# Antibody recognition of a VCBS repeat-containing protein

The target was a VCBS repeat-containing protein from *Chryseotalea sanaruensis*, possibly a single domain of it.

Target sequence (residues unprefixed): MFGQTNYISKDSLFRFKLSGNLEKVDEEGFHTIDTLEIIHTTSNRIIQTIKPDTKFENPNNYEAWKIIDINYDGNEDFILISGNGQYRDILYDFYIYDIKTGLFSKWESEFNDGANLINVRPSFDVVNKTITTYWHNTDTFQKTSIFKFFNGEYQLVEEYNQELDKETNGKFLITTHKKMVEGKWKLMEFEMISLQKEN

Starting antibody Fv (heavy chain H: and light chain L:, each numbered sequentially): VH: DVKLVESGGGLVKLGGSLKLSCAASGFIFDFSFMSWVRQTPEKRLELVAVITDGGSRTYYPDTVKGRFTISRDNAQNTLYLQMSSLKSEDTALYYCARLEIFFFLPSDYWGQGTTLTVSS VL: DVVMTQTPLSLPVSLGDQASISCRSSQSVVNSNGKTYLHWYLQKPGQSPKLLIYKVSKRASGVPDRFSGSGSGTDFTLKISRVEAEDLGVYFCSQQLSLSATFGGGTKLEIK

A model of the two together, with the target as the first chain:
Amino acid sequence: MFGQTNYISKDSLFRFKLSGNLEKVDEEGFHTIDTLEIIHTTSNRIIQTIKPDTKFENPNNYEAWKIIDINYDGNEDFILISGNGQYRDILYDFYIYDIKTGLFSKWESEFNDGANLINVRPSFDVVNKTITTYWHNTDTFQKTSIFKFFNGEYQLVEEYNQELDKETNGKFLITTHKKMVEGKWKLMEFEMISLQKEN
Amino acid sequence: DVKLVESGGGLVKLGGSLKLSCAASGFIFDFSFMSWVRQTPEKRLELVAVITDGGSRTYYPDTVKGRFTISRDNAQNTLYLQMSSLKSEDTALYYCARLEIFFFLPSDYWGQGTTLTVSS
Amino acid sequence: DVVMTQTPLSLPVSLGDQASISCRSSQSVVNSNGKTYLHWYLQKPGQSPKLLIYKVSKRASGVPDRFSGSGSGTDFTLKISRVEAEDLGVYFCSQQLSLSATFGGGTKLEIK
């Protein structure tokens, strides 16, 4: 079902109008995000229109978008679902308010690809200034990554990893927990879980 | 808040079949191994099934192997136990439980359970 | 299968007593990675079991320090230094060398 949702920034300067198949799926069974209009509240003038044209599955009912100060500069930013990744993953685009232009622009992180993704199922902790992400493929892979905002940027500071042990041809599932401690990665925990019946 | 709610228990005749369900919320279900643990009228605890996070591998003790099937629907955040060829010794309170794999702990969260009674 | 044997089956105490519960496995519960997967659960009346001690001696979150676990090989002990009313219930030991787990028969801690 096509719909429209409105939000107002904390400073009451902007109204955000999100349109699409947000609560109910379209005729093909997908949720959609068609447009986001950004409106000055006092003038009621549209200052920016973003057309992500996004189609996704959302069985766990993740928020389609969220207002949050991503880079801790005192200005509200937002995140917006950009699609699905691996099975049941939800990916987001991050948009940062640029005070010089008065516009929101998509933030391109070095962590948008590679071994640790910042934009998959992000969970924000504004008190600790962290983003925790959850990336799942199959029984053979899952990863939890913790990014901390420090000195103007996000840094990967903690990782939980699950993968099949290649050395035993998949007889064991290997899990690791690693933390950045004083500039060095430290292995905090290692488990080998037998996937075969013990006697 | 992690929440596990079992349902589908009841009275079944010897040799009968029954399917249990467990609805999960408050955590990323797809990341968790899940298990069924039963408690007999004598209060003994017995693991009856385990399933991996993606559902590709399962474990059963010999007491139920071939008669019970664990499955999961990750799109619906639901765990199942299909039981067949039921015996009197299958009478128990059946718990749905989450298995913590990063510390390799059995069942850090348990539901309230659902009761199966097998009558002659 | 690994058989877990608990003694005693019933342990009557007065509040404030020290309590000790034994668990014995039919074979080693030490994994090839050198870790010992021996755990303790407490089931209070009307509740589901809750993890108390894991990997022999590590207390689960929120468990008071009057609970301690020890042991090696096949012989393990849970101790309560000073029993309180909230400690009453049935204690189970468990092993989990793999996805498989087995439980002891339980020890009921009850008031004399």

All structures and effects below were computed rather than measured, and real binding may differ.

## 1. H:I28->F + L:Y37->H

This mutant was predicted to stabilize the complex and became the best design so far. In CDR-H1, H:I28 had rested against Y134, whereas the larger phenylalanine also reached Y62. In CDR-L1, histidine kept the tyrosine's hydrogen bond to E191. Nearby, H:D30 gained a hydrogen bond to H136 and L:N31 one to E191. Broader aromatic contact was a plausible source of the gain, though neither substitution was tested alone.

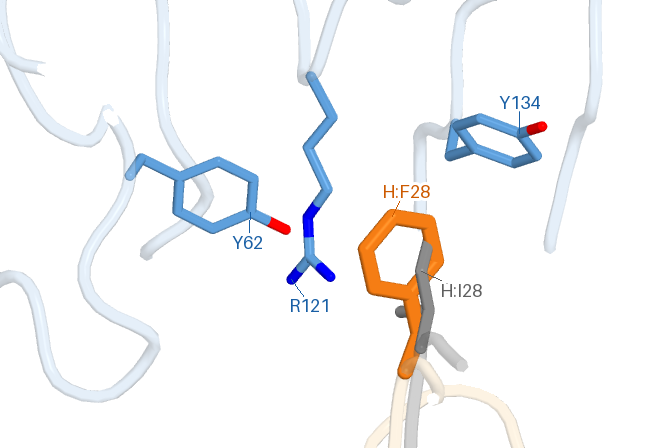
H:I28->F beside Y62, R121 and Y134, with the old side chain gray, the new one orange and target residues blue. Here and below, any dashes link polar atoms that lie close in one sampled model; the text counts only contacts that most of the models share.

## 2. H:F31->Y + H:G55->F

The predicted effect was strongly negative. H:F31 had nestled among R121, Y134, W135, H136 and Q142. Tyrosine added hydrogen bonds to the backbone of W135 and K143 but lost the contact with R121. In CDR-H2, H:G55 had bonded to D139 through its backbone, while phenylalanine only grazed that residue, suggesting that this turn tolerated bulk poorly.

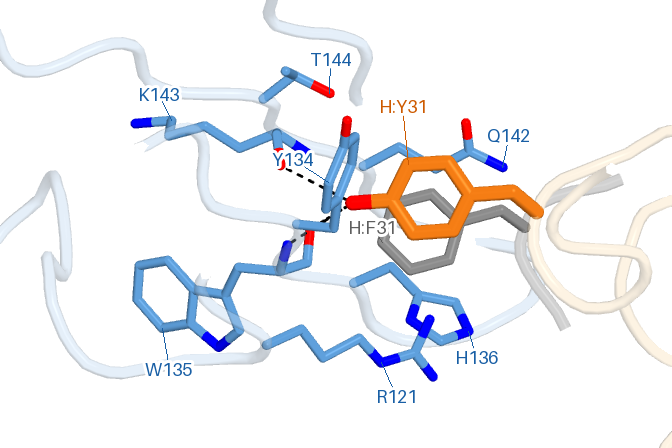
H:F31->Y with R121, Y134, W135, H136, Q142 and K143.

## 3. H:I101->G + L:S98->G

These substitutions were expected neither to help nor to hurt, and were not kept. In CDR-H3, glycine gave up the contact of H:I101 with I193 but made a backbone hydrogen bond to Q162. In CDR-L3, the contact with S194 faded. H:F102 newly met K143 and T144, which may have offset the losses.

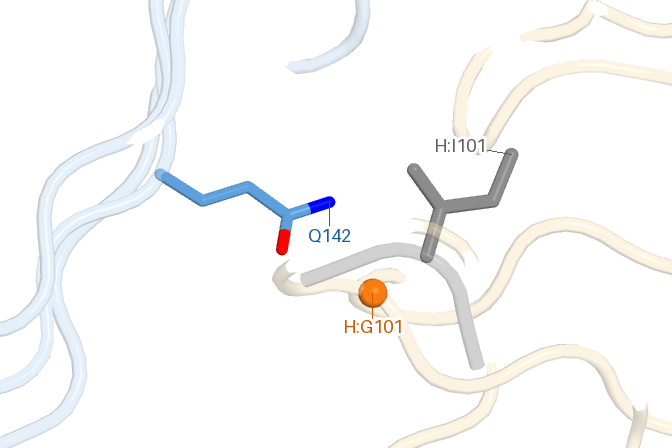
H:I101->G near Q142, with the old binder superimposed on the new pose.

## 4. H:T52->L + H:F103->L

The pair was predicted to destabilize the complex. Leucine at H:52 touched L195 but lacked the hydroxyl with which threonine had bonded to D139. Leucine at H:103 still lay against Y160, as phenylalanine had. The clearest loss was therefore polar, and the new hydrophobic contact apparently did not repay it.

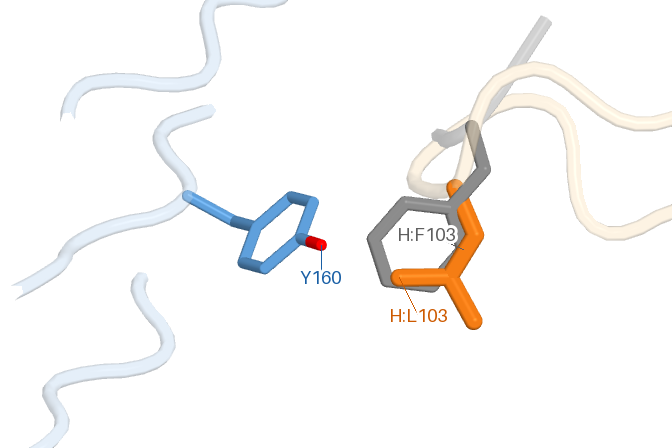
H:F103->L beside Y160.

## 5. H:D30->G + L:L99->F

This mutant was expected to hurt considerably. H:D30 had formed a salt bridge with R121 and a hydrogen bond with H136, and glycine could supply neither. Phenylalanine at L:99 met L195 just as leucine had. Removing the carboxylate seemed the likelier cause, although the larger ring may have contributed.

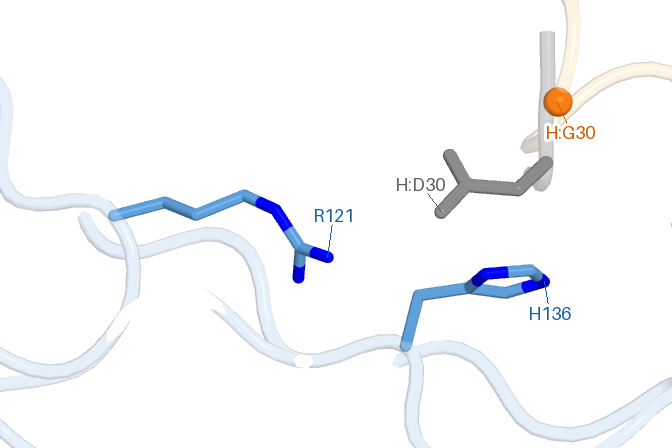
H:D30->G with R121 and H136.

## 6. H:T52->H + H:R57->S

A large destabilization was predicted. Histidine at H:52 leaned on T140 and, like leucine before it, lost the hydrogen bond to D139. H:R57 had stretched to the backbone of G170 and lain along L195, whereas the short serine made no lasting contact. CDR-H2 thus loosened its hold on separate target loops at once.

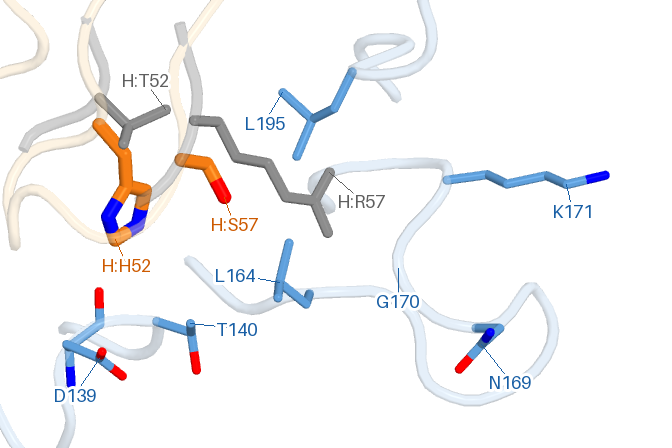
H:T52->H + H:R57->S among D139, T140, L164, G170 and L195.

## 7. H:F104->R + L:K35->I

The predicted effect was negative. Arginine at H:104 formed a salt bridge with E191 but abandoned the phenylalanine's contact with I193. Isoleucine at L:35 still touched E191, without the lysine's salt bridges to E189 and E191. Although L:K58 picked up E189, relocating the positive charge apparently did not make up for the lost contacts.

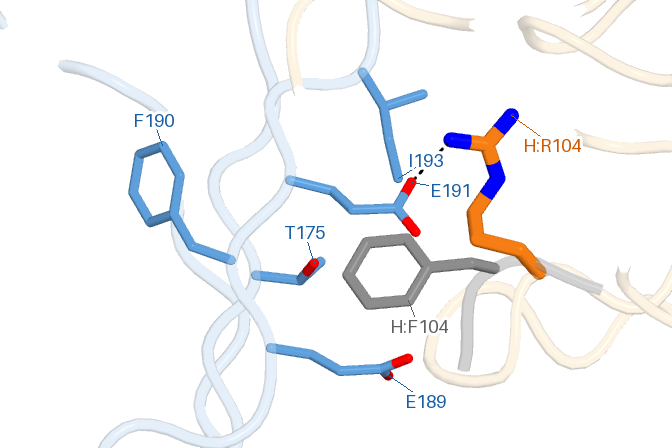
H:F104->R near E189, E191 and I193.

## 8. H:G54->N + L:L97->G

Together these were predicted to destabilize the complex greatly. Asparagine at H:54 bonded to the backbone of D139, replacing the bond made by the glycine's own backbone, and H:T52 lost its bond to D139. L:L97 had only brushed S194. The small contact changes hardly explained so large an effect, but a disturbed CDR-H2 turn or lost support within CDR-L3 might have.

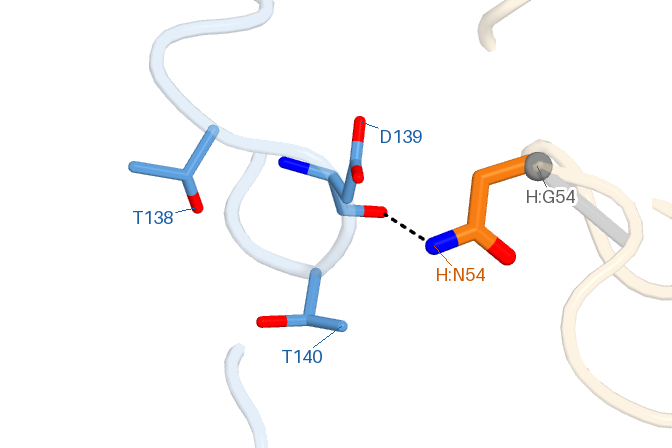
H:G54->N beside T138, D139 and T140.

## 9. H:G54->R + H:I101->R

The two arginines were expected to hurt. H:R54 kept the backbone bond to D139 and added contacts with Y87 and H136, while H:R101 lay against Y160 instead of I193. The antibody shifted on the target, and H:D53 lost contact with T138. The long side chains may have been accommodated at the expense of the original fit.

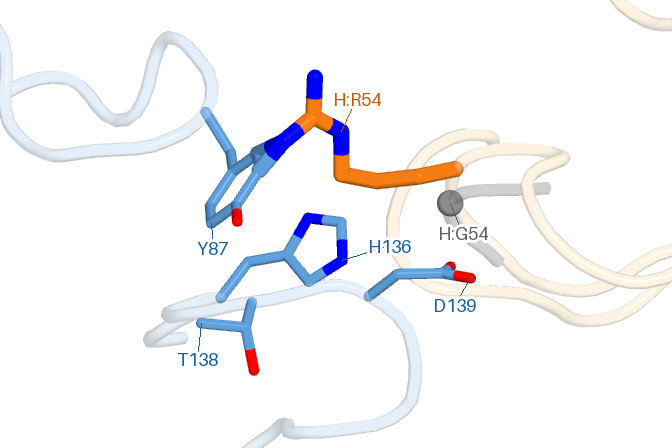
H:G54->R with Y87, H136, T138 and D139.

## 10. H:S56->D + L:S32->T

Here the predicted effect was negative. H:S56 had held D139 through both backbone and side chain. Aspartate lost these bonds and merely skimmed T140, as would be expected if the two carboxylates repelled each other. Position L:32, in CDR-L1, stayed at the margin near M192 with either residue.

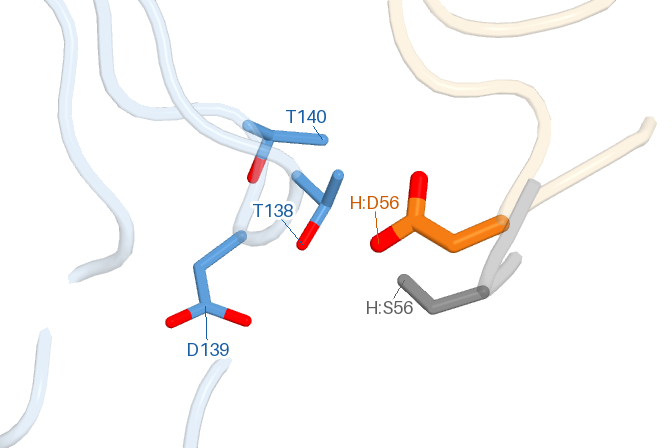
H:S56->D beside T138, D139 and T140.

## 11. H:D53->G + H:R57->Y

Little change in stability was predicted, and the best design so far stood. Glycine at H:53 removed a negative charge close to D139 and bonded to it through the backbone, but lost the contacts with T138 and Q142. Tyrosine at H:57 gave up the bond to G170 while covering L164 and L195. Gains and losses may have cancelled, and H:57 evidently did not have to be arginine.

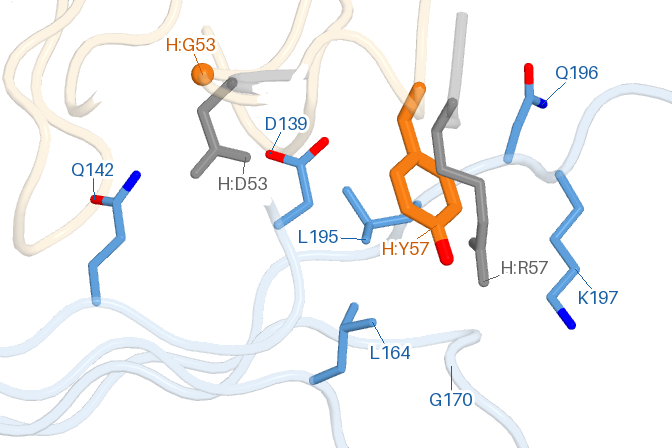
H:D53->G + H:R57->Y among D139, Q142, L164, G170 and L195.

## 12. H:F31->D + L:H37->N

The predicted effect was about neutral, so neither substitution was kept. Aspartate at H:31 lost the ring's broad contacts but retained the backbone bond to Q142. It also took over R121 and H136 from H:D30, which paired with R88 instead. Asparagine at L:37 no longer reached E191. The basic residues near CDR-H1 seemed to offer a polar alternative to aromatic packing.

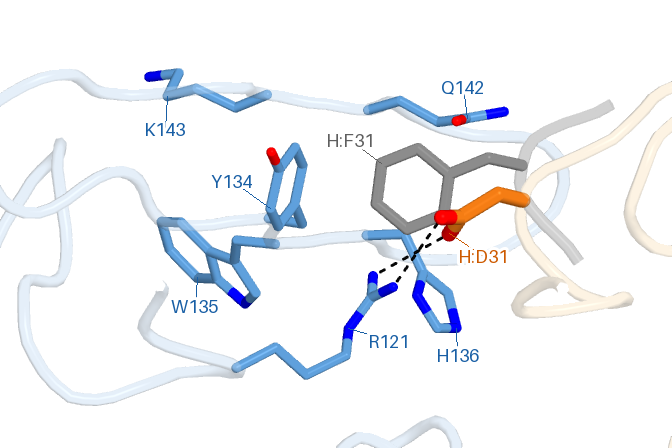
H:F31->D with R121, Y134, W135, H136 and Q142.

## 13. H:F28->I + H:F103->V

This mutant was predicted to destabilize the complex. Restoring isoleucine at H:28 kept Y134 but forfeited Y62, and valine at H:103 fell away from Y160. The result agreed with the first mutant in suggesting a benefit from a ring at H:28, although the loss at H:103 could equally have mattered.

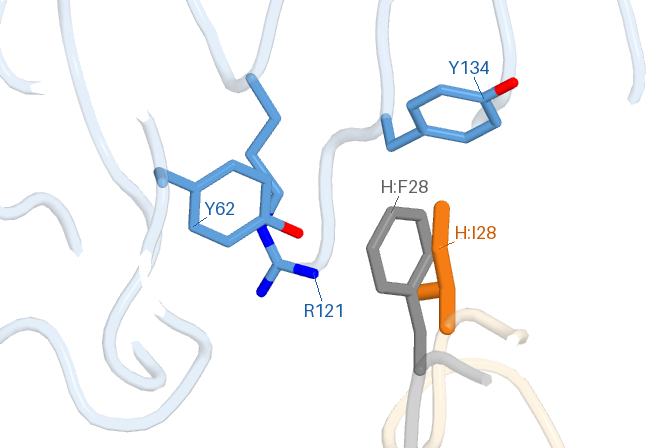
H:F28->I beside Y62, R121 and Y134.

## 14. H:G54->Y + H:F102->L

The combination was expected to hurt. Tyrosine at H:54 kept the backbone bond to D139 and reached Y87 and H136, but H:T52 again lost its bond to D139. Leucine at H:102 preserved the contacts with Y160 and N161 and added Q162. As with asparagine and arginine, a side chain at H:54 accompanied a poorer prediction, hinting that the turn favored glycine.

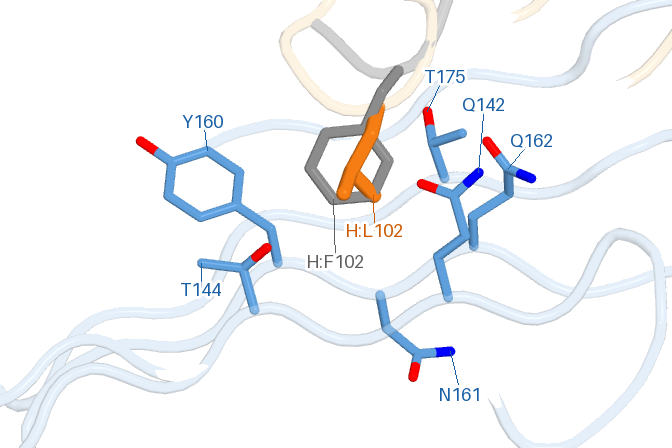
H:F102->L near Y160, N161 and Q162.

## 15. H:D30->T + H:I101->T

A negative effect was predicted. Threonine at H:30 lost the salt bridge to R121 and made only slight contact with H136. At H:101, threonine exchanged I193 for a hydrogen bond to Q162. Glycine had made a similar exchange in a neutral mutant, so suspicion fell on the missing carboxylate.

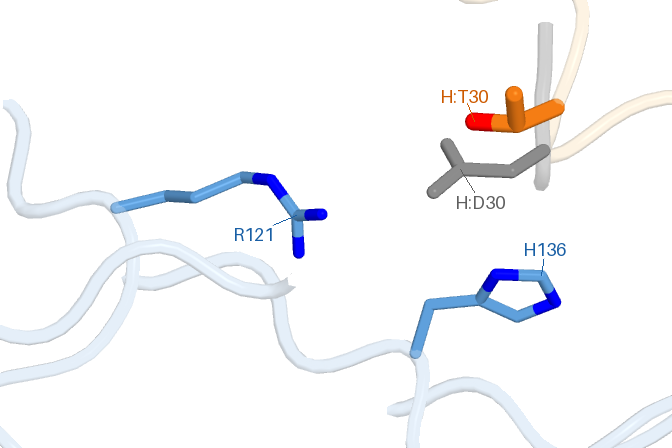
H:D30->T with R121 and H136.

## 16. H:F28->P + H:F33->W

These CDR-H1 substitutions were predicted to destabilize the complex. Proline at H:28 touched Y134 but not Y62, while tryptophan at H:33 met L173 and L195 just as phenylalanine had. The hydrogen bonds from H:D30 to H136 and from framework H:N77 to N60 also disappeared, perhaps because proline altered the loop.

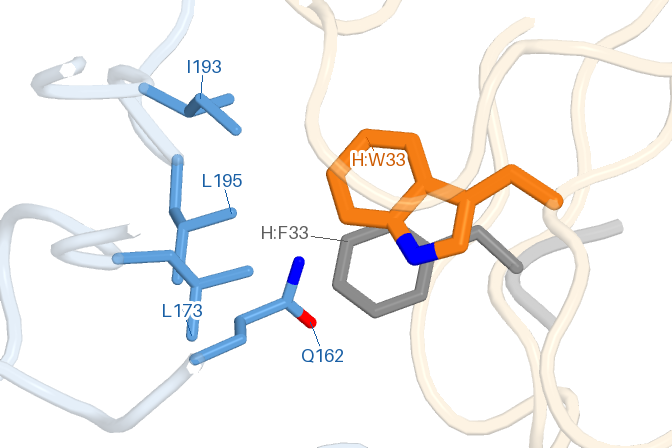
H:F33->W among Q162, L173, I193 and L195.

## 17. H:D53->N + H:D108->P

This mutant was expected to help, and both substitutions were carried forward. Asparagine at H:53 removed the like charge beside D139, kept the hydrogen bond to Q142 and bonded to the backbone of T138. Unlike glycine, it offered relief from repulsion while preserving a polar side chain. Position H:108 made no lasting target contact with either residue, but proline may have reshaped CDR-H3, where H:F102 moved from Y160 to I193. Either substitution could have supplied the gain.

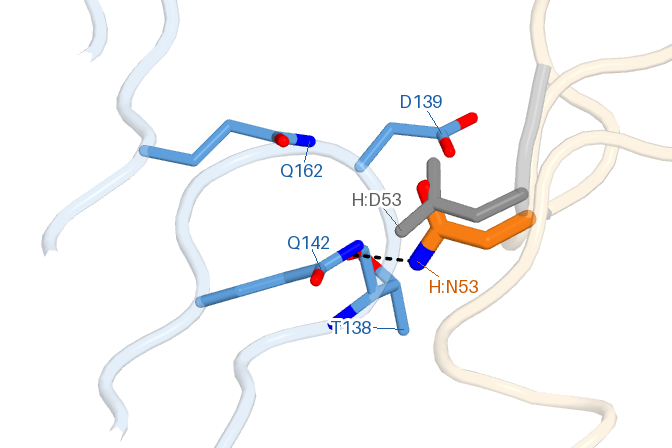
H:D53->N with T138, D139, Q142 and Q162.

## What the target wants from a binder

The best design overall carried H:I28->F + H:D53->N + H:D108->P + L:Y37->H. It was predicted to form a far more stable complex than the starting antibody, and its interface was modelled with confidence.

Final sequence: VH: DVKLVESGGGLVKLGGSLKLSCAASGFFFDFSFMSWVRQTPEKRLELVAVITNGGSRTYYPDTVKGRFTISRDNAQNTLYLQMSSLKSEDTALYYCARLEIFFFLPSPYWGQGTTLTVSS VL: DVVMTQTPLSLPVSLGDQASISCRSSQSVVNSNGKTHLHWYLQKPGQSPKLLIYKVSKRASGVPDRFSGSGSGTDFTLKISRVEAEDLGVYFCSQQLSLSATFGGGTKLEIK

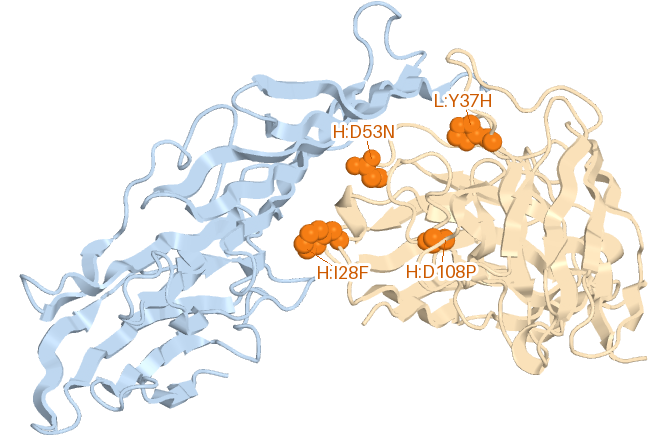
The final complex, with the target pale blue, the binder pale orange and the side chains that differ from the start as orange spheres.

Because substitutions came in pairs, the preferences of single positions remained inferences. In CDR-H1, the predictions favored an aromatic ring at H:28 spanning Y62 and Y134, and a carboxylate at H:30 facing R121 and H136. H:F31 covered the neighboring strands, though a mutant with aspartate there fared about as well.

Around D139, they favored a compact, uncharged run of hydrogen-bonding residues, H:T52, H:N53, H:G54, H:G55 and H:S56, followed by arginine or possibly tyrosine at H:57 to reach L195. Hydrophobic residues at H:33, H:102 to H:104 and L:99 covered the surface formed by Y160, L173, T175, I193 and L195. The acidic E189 and E191 were met by the lysines L:K35 and L:K55 and by hydrogen-bonding partners such as L:N31 and L:H37.

The predictions disfavored negative charge beside D139, side chains at H:54 or H:55, loss of the H:52 hydroxyl or the H:30 carboxylate, and smaller residues at H:28 or H:103. Added contacts generally failed to help when they came at the cost of the existing hydrogen bonds around D139.